The target is a four-helix bundle protein from Bacteroidota, possibly one domain of a larger chain. Its binding site is a helical surface that mixes hydrophobic and charged side chains.

Target sequence: MASIRILKKDINRLAFNLLQDCFAYRHYSSDLSEDRFDDVIRKVVLLRNDLILRTNHPEADADSPTLKEHYKQVQLDLIKLLEVVDDLKK

Starting binder sequence: MIEEIRAEIAEYQAKQAVVTAKIKALMEADDDSDDAKEFAELFEEYLFHHNKYKRLIKELKALQ

The 64-residue minibinder has two helices joined by a loop. Helix 1 rests against target F16, the acidic loop meets target R5, K8 and R48, and helix 2 covers target L19, F23, F37, I41 and V45. All structures and effects on binding are computed estimates, untested by experiment.

Each mutant is compared with the parent, the best design so far, and only predicted improvements are carried forward. Residues belong to the binder unless labelled as the target's.

## Mutant 1: F39→Y + K54→R

F39→Y + K54→R is expected to weaken the complex greatly. In the parent, F39 in helix 2 packs against target V45 and R48, while K54 grazes target R26 and H27. The mutant has no reliable pose, so the cause is uncertain, although burying a tyrosine hydroxyl could be costly.

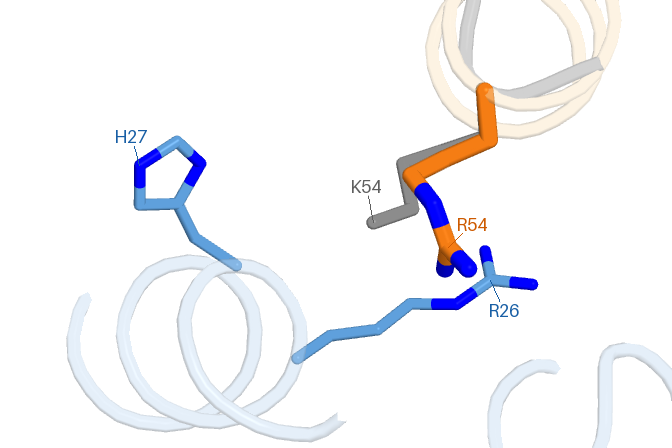
K54→R is overlaid on the parent's pose near target R26 and H27, with the old side chain gray, the new one orange and target residues blue. These views use one predicted model apiece and draw its polar contacts as dashes; only those that persist from model to model count as bonds in the text.

## Mutant 2: E44→N

With E44→N, predicted binding deteriorates sharply. E44 in helix 2 forms a salt bridge with target R42, which the shorter, neutral asparagine cannot make. That loss is a plausible cause, but the mutant cannot be placed confidently on the target.

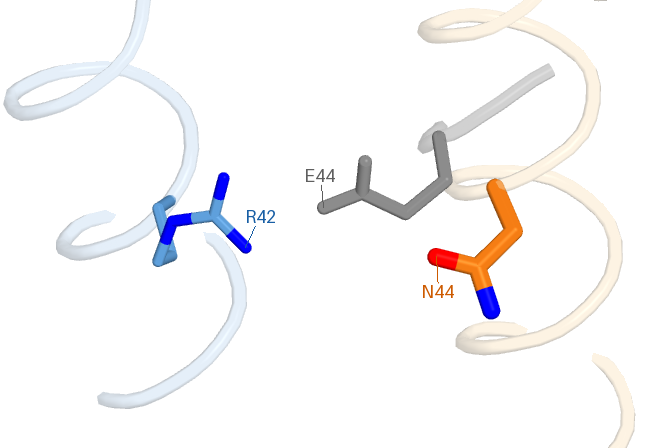
E44→N is shown with target R42.

## Mutant 3: D35→R

Predicted affinity for D35→R goes down. Loop residue D35 pairs with target R48, whereas arginine hardly contacts it. A long, positive side chain probably fits poorly beside another arginine.

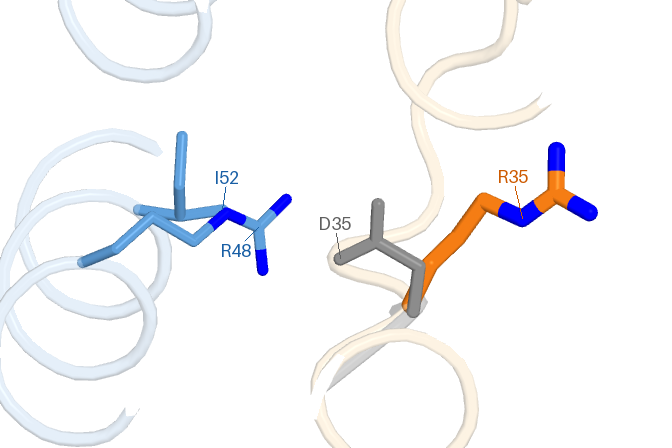
D35→R is shown with target R48 and I52.

## Mutant 4: E44→D + L47→R

E44→D + L47→R is expected to destabilize the complex severely. Aspartate shortens the reach toward target R42, and arginine puts a charge where L47, midway along helix 2, contacts target F23, F37, D38 and I41. Either could be responsible, and no dependable pose emerges.

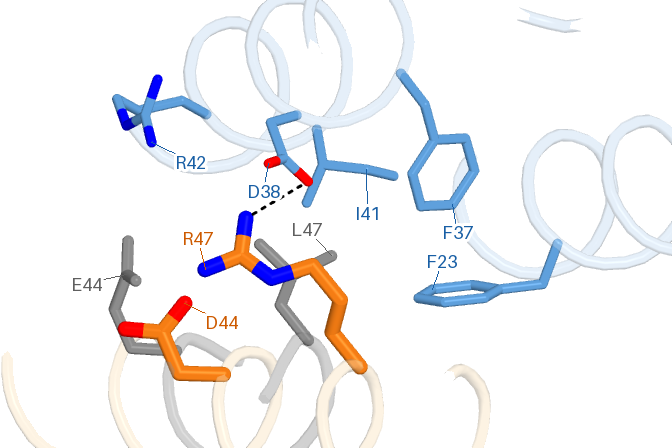
L47→R and E44→D are shown with target F23, F37, D38, I41 and R42.

## Mutant 5: Y46→L

With Y46→L, modelled binding improves greatly, and this mutant becomes the parent. Both side chains pack from helix 2 against target F23. Nearby, H50 gains contact with target F37 and K54 with target R26, while L47 loses target F23. The smaller leucine may let the helix settle more favorably.

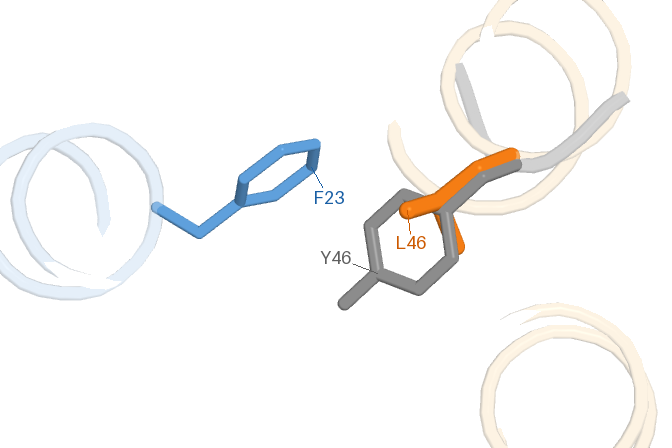
Y46→L is shown with target F23.

## Mutant 6: M27→S + K54→I

Predicted affinity for M27→S + K54→I goes up, and both mutations are kept. Serine gives up most of methionine's helix 1 packing against target N12 and F16. Isoleucine still contacts target R26, possibly with less repulsion than lysine. T20 now reaches target F16, and F43 and L47 reach target F23. Neither mutation can be credited alone.

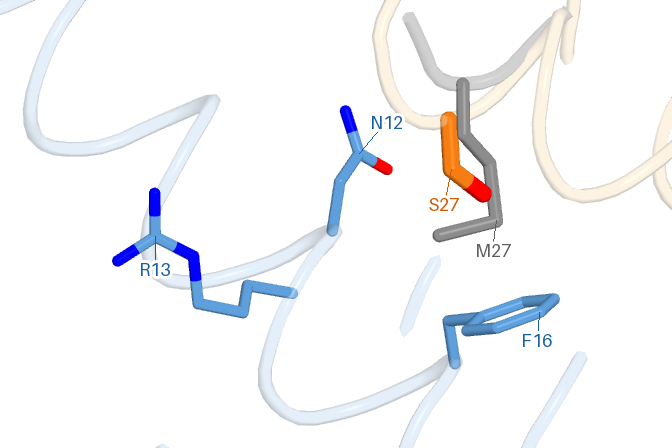
M27→S is shown with target N12, R13 and F16.

## Mutant 7: N51→W

N51→W is expected to weaken the complex. N51 in helix 2 hydrogen-bonds to target R26 and D38. Tryptophan packs more broadly but keeps only the latter bond. Its bulk may displace neighbors, since L47, H50 and I54 lose contact with target R42, F37 and R26, respectively.

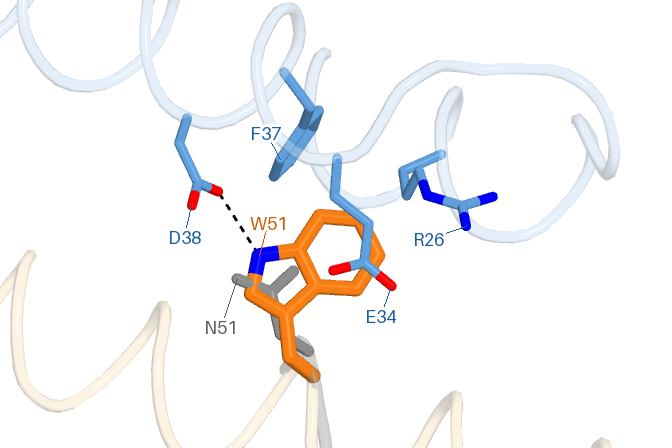
N51→W is shown with target R26, E34, F37 and D38.

## Mutant 8: D35→W

With D35→W, computed binding deteriorates greatly. Tryptophan trades the salt bridge for packing against target N12 and R48. Together with the arginine result, this suggests that large side chains suit this polar loop position poorly.

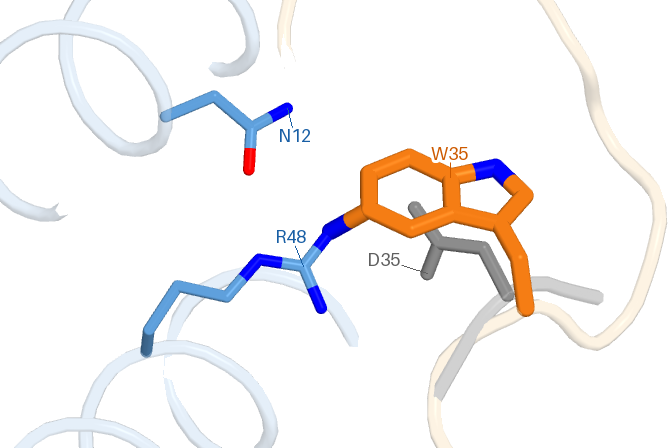
D35→W is shown with target N12 and R48.

## Mutant 9: E44→Q + I54→L

Predicted affinity for E44→Q + I54→L falls. Glutamine only brushes target R42, while leucine preserves contact with target R26, and N51 gains a hydrogen bond to target E34. Given E44→N, the lost salt bridge is the likelier cause, although leucine may contribute.

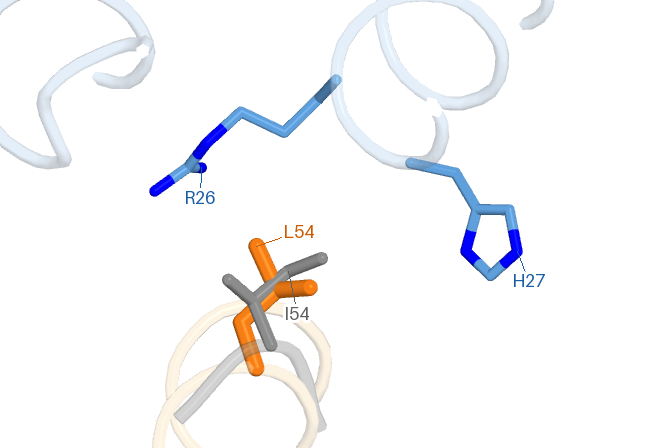
I54→L is shown with target R26 and H27.

## Mutant 10: N51→K + I54→R

N51→K + I54→R is expected to loosen the complex. Lysine forms a salt bridge with target D38 but loses the hydrogen bond to target R26, and R54 brings a positive charge beside that same arginine. Repulsion and lost packing at target F37 and H27 may outweigh the new bridge.

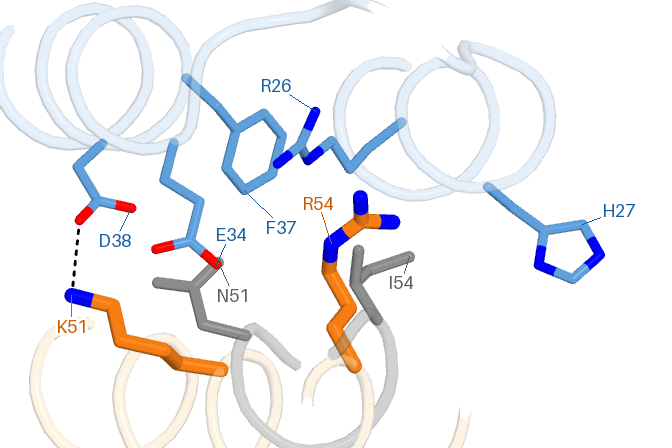
N51→K and I54→R are shown with target R26, H27, E34, F37 and D38.

## Mutant 11: D35→G + Y53→E

With D35→G + Y53→E, predicted binding holds about steady, and the parent stays. The loop loses its salt bridges to target R48 and K8, but D34 gains a backbone hydrogen bond with target R48. In helix 2, E53 keeps tyrosine's contact with target H27 and adds a hydrogen bond. These gains and losses may cancel.

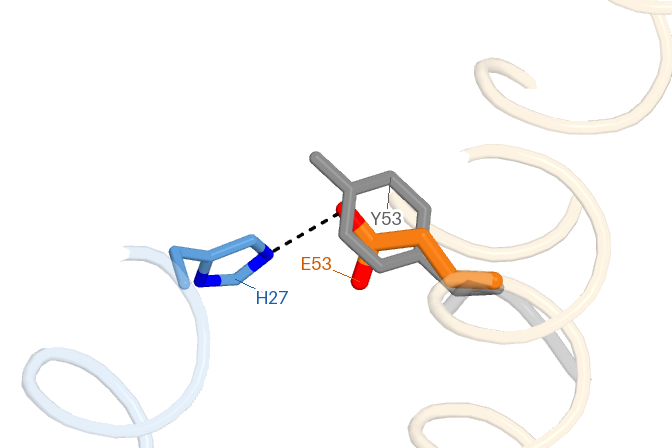
Y53→E is shown with target H27.

## Mutant 12: S27→T + K58→Q

Predicted affinity for S27→T + K58→Q stays about the same. Threonine packs against target N12, which serine scarcely reaches, without evident benefit. Position 58, late in helix 2, only skims target S30 with either side chain.

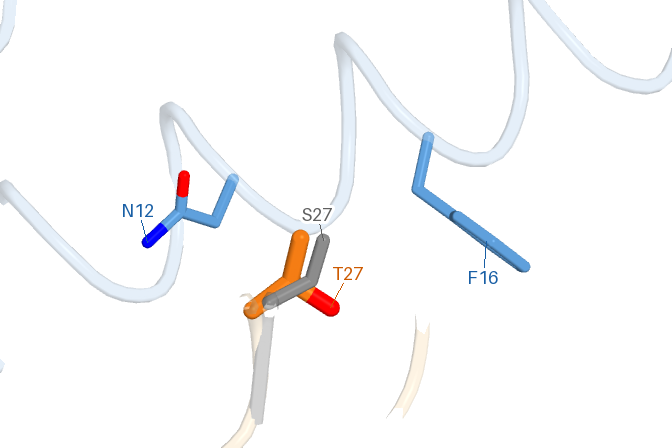
S27→T is shown with target N12 and F16.

## Mutant 13: D35→N + R55→L

D35→N + R55→L is expected to leave the complex about as stable. Asparagine replaces the salt bridge to target R48 with a hydrogen bond. Leucine in helix 2 drops the bridge to target E34 and makes no lasting contact. Neither charge pair appears essential.

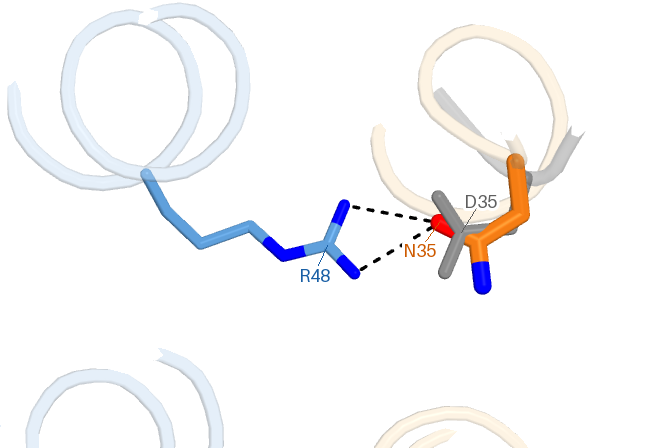
D35→N is shown with target R48.

## Mutant 14: L47→I + I54→L

With L47→I + I54→L, modelled binding deteriorates. I47 retains target D38 and I41 but loses target F23, F37 and R42, while L54 still meets target R26. Isoleucine's earlier branching may fit this patch poorly, although I54→L, also present in mutant 9, cannot be excluded.

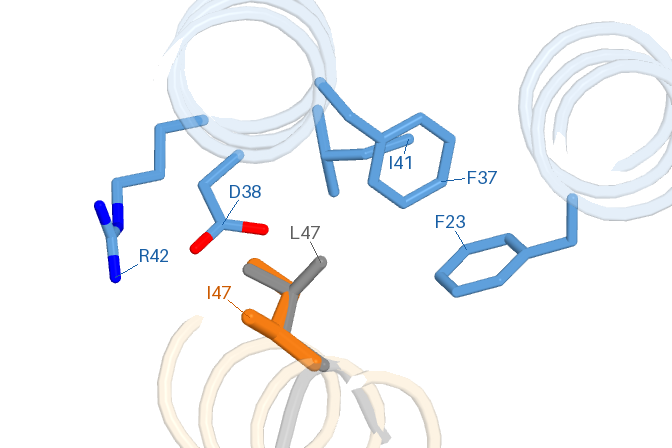
L47→I is shown with target F23, F37, D38, I41 and R42.

## Mutant 15: K37→A

Predicted affinity for K37→A is essentially unchanged. Neither side chain at this helix 2 position contacts the target consistently, which probably explains the tolerance.

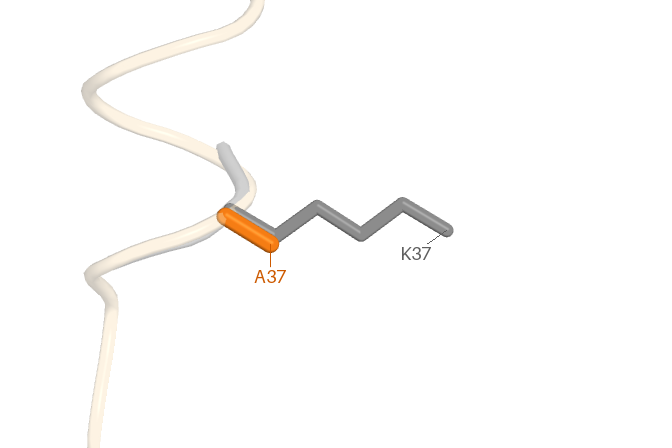
K37→A is shown, with no target residue close enough to draw.

## Mutant 16: F43→V + Y53→E

F43→V + Y53→E is expected to strengthen the complex, and both mutations are kept. Valine in helix 2 retains target V45 but gives up target L19 and F23. E53 adds a hydrogen bond to target H27, which I54 now also contacts, while K58 approaches the like charge of target R26. The smaller valine may ease the fit, but neither mutation is tested alone.

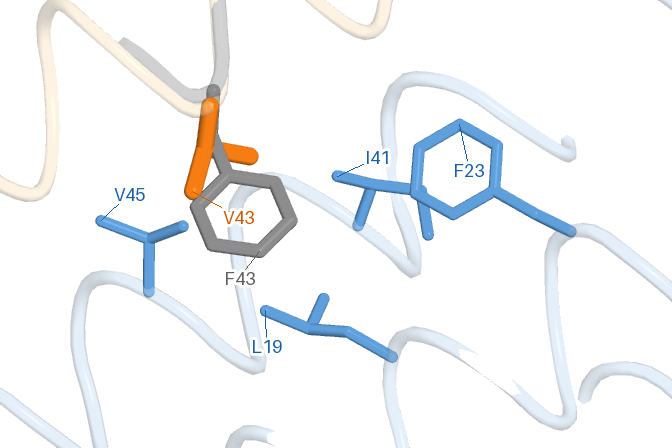
F43→V is shown with target L19, F23, I41 and V45.

## Final design and target preferences

The best design carries M27→S + F43→V + Y46→L + Y53→E + K54→I and is predicted to bind far better than the start.

Final sequence: MIEEIRAEIAEYQAKQAVVTAKIKALSEADDDSDDAKEFAELVEELLFHHNKEIRLIKELKALQ

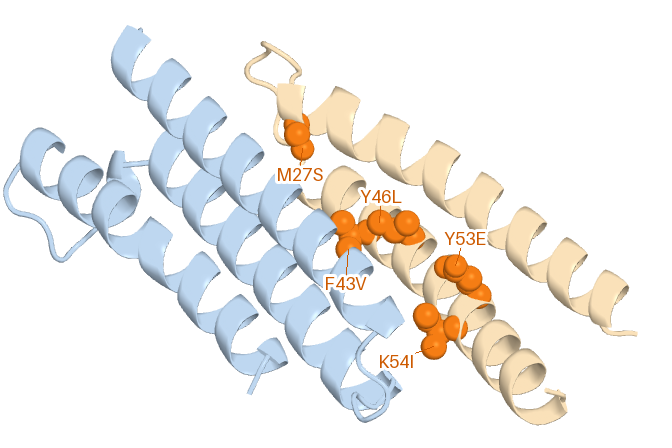
The final complex is shown with the target pale blue, the binder pale orange and the side chains that differ from the start as orange spheres.

The predictions favor a hydrophobic face on helix 2, with F39 and V43 at target V45, L46 at target F23, and L47 among target F23, F37 and I41. Fit appears to matter more than size, most clearly in the preference for leucine over tyrosine at position 46. On helix 1, T20, I23 and K24 cover target F16.

Around this core, the predictions favor glutamate at 44 for target R42, H50 and a compact N51 for hydrogen bonds to target R26, and a small residue at 35 beside target R48. S27, V43, E53 and I54 are supported only as parts of paired mutations.

They disfavor bulky residues at 35 or 51 and neutral amides at 44. With less certainty, because the mutations come in pairs, they also disfavor tyrosine at 39, arginine or isoleucine at 47, and arginine or leucine at 54.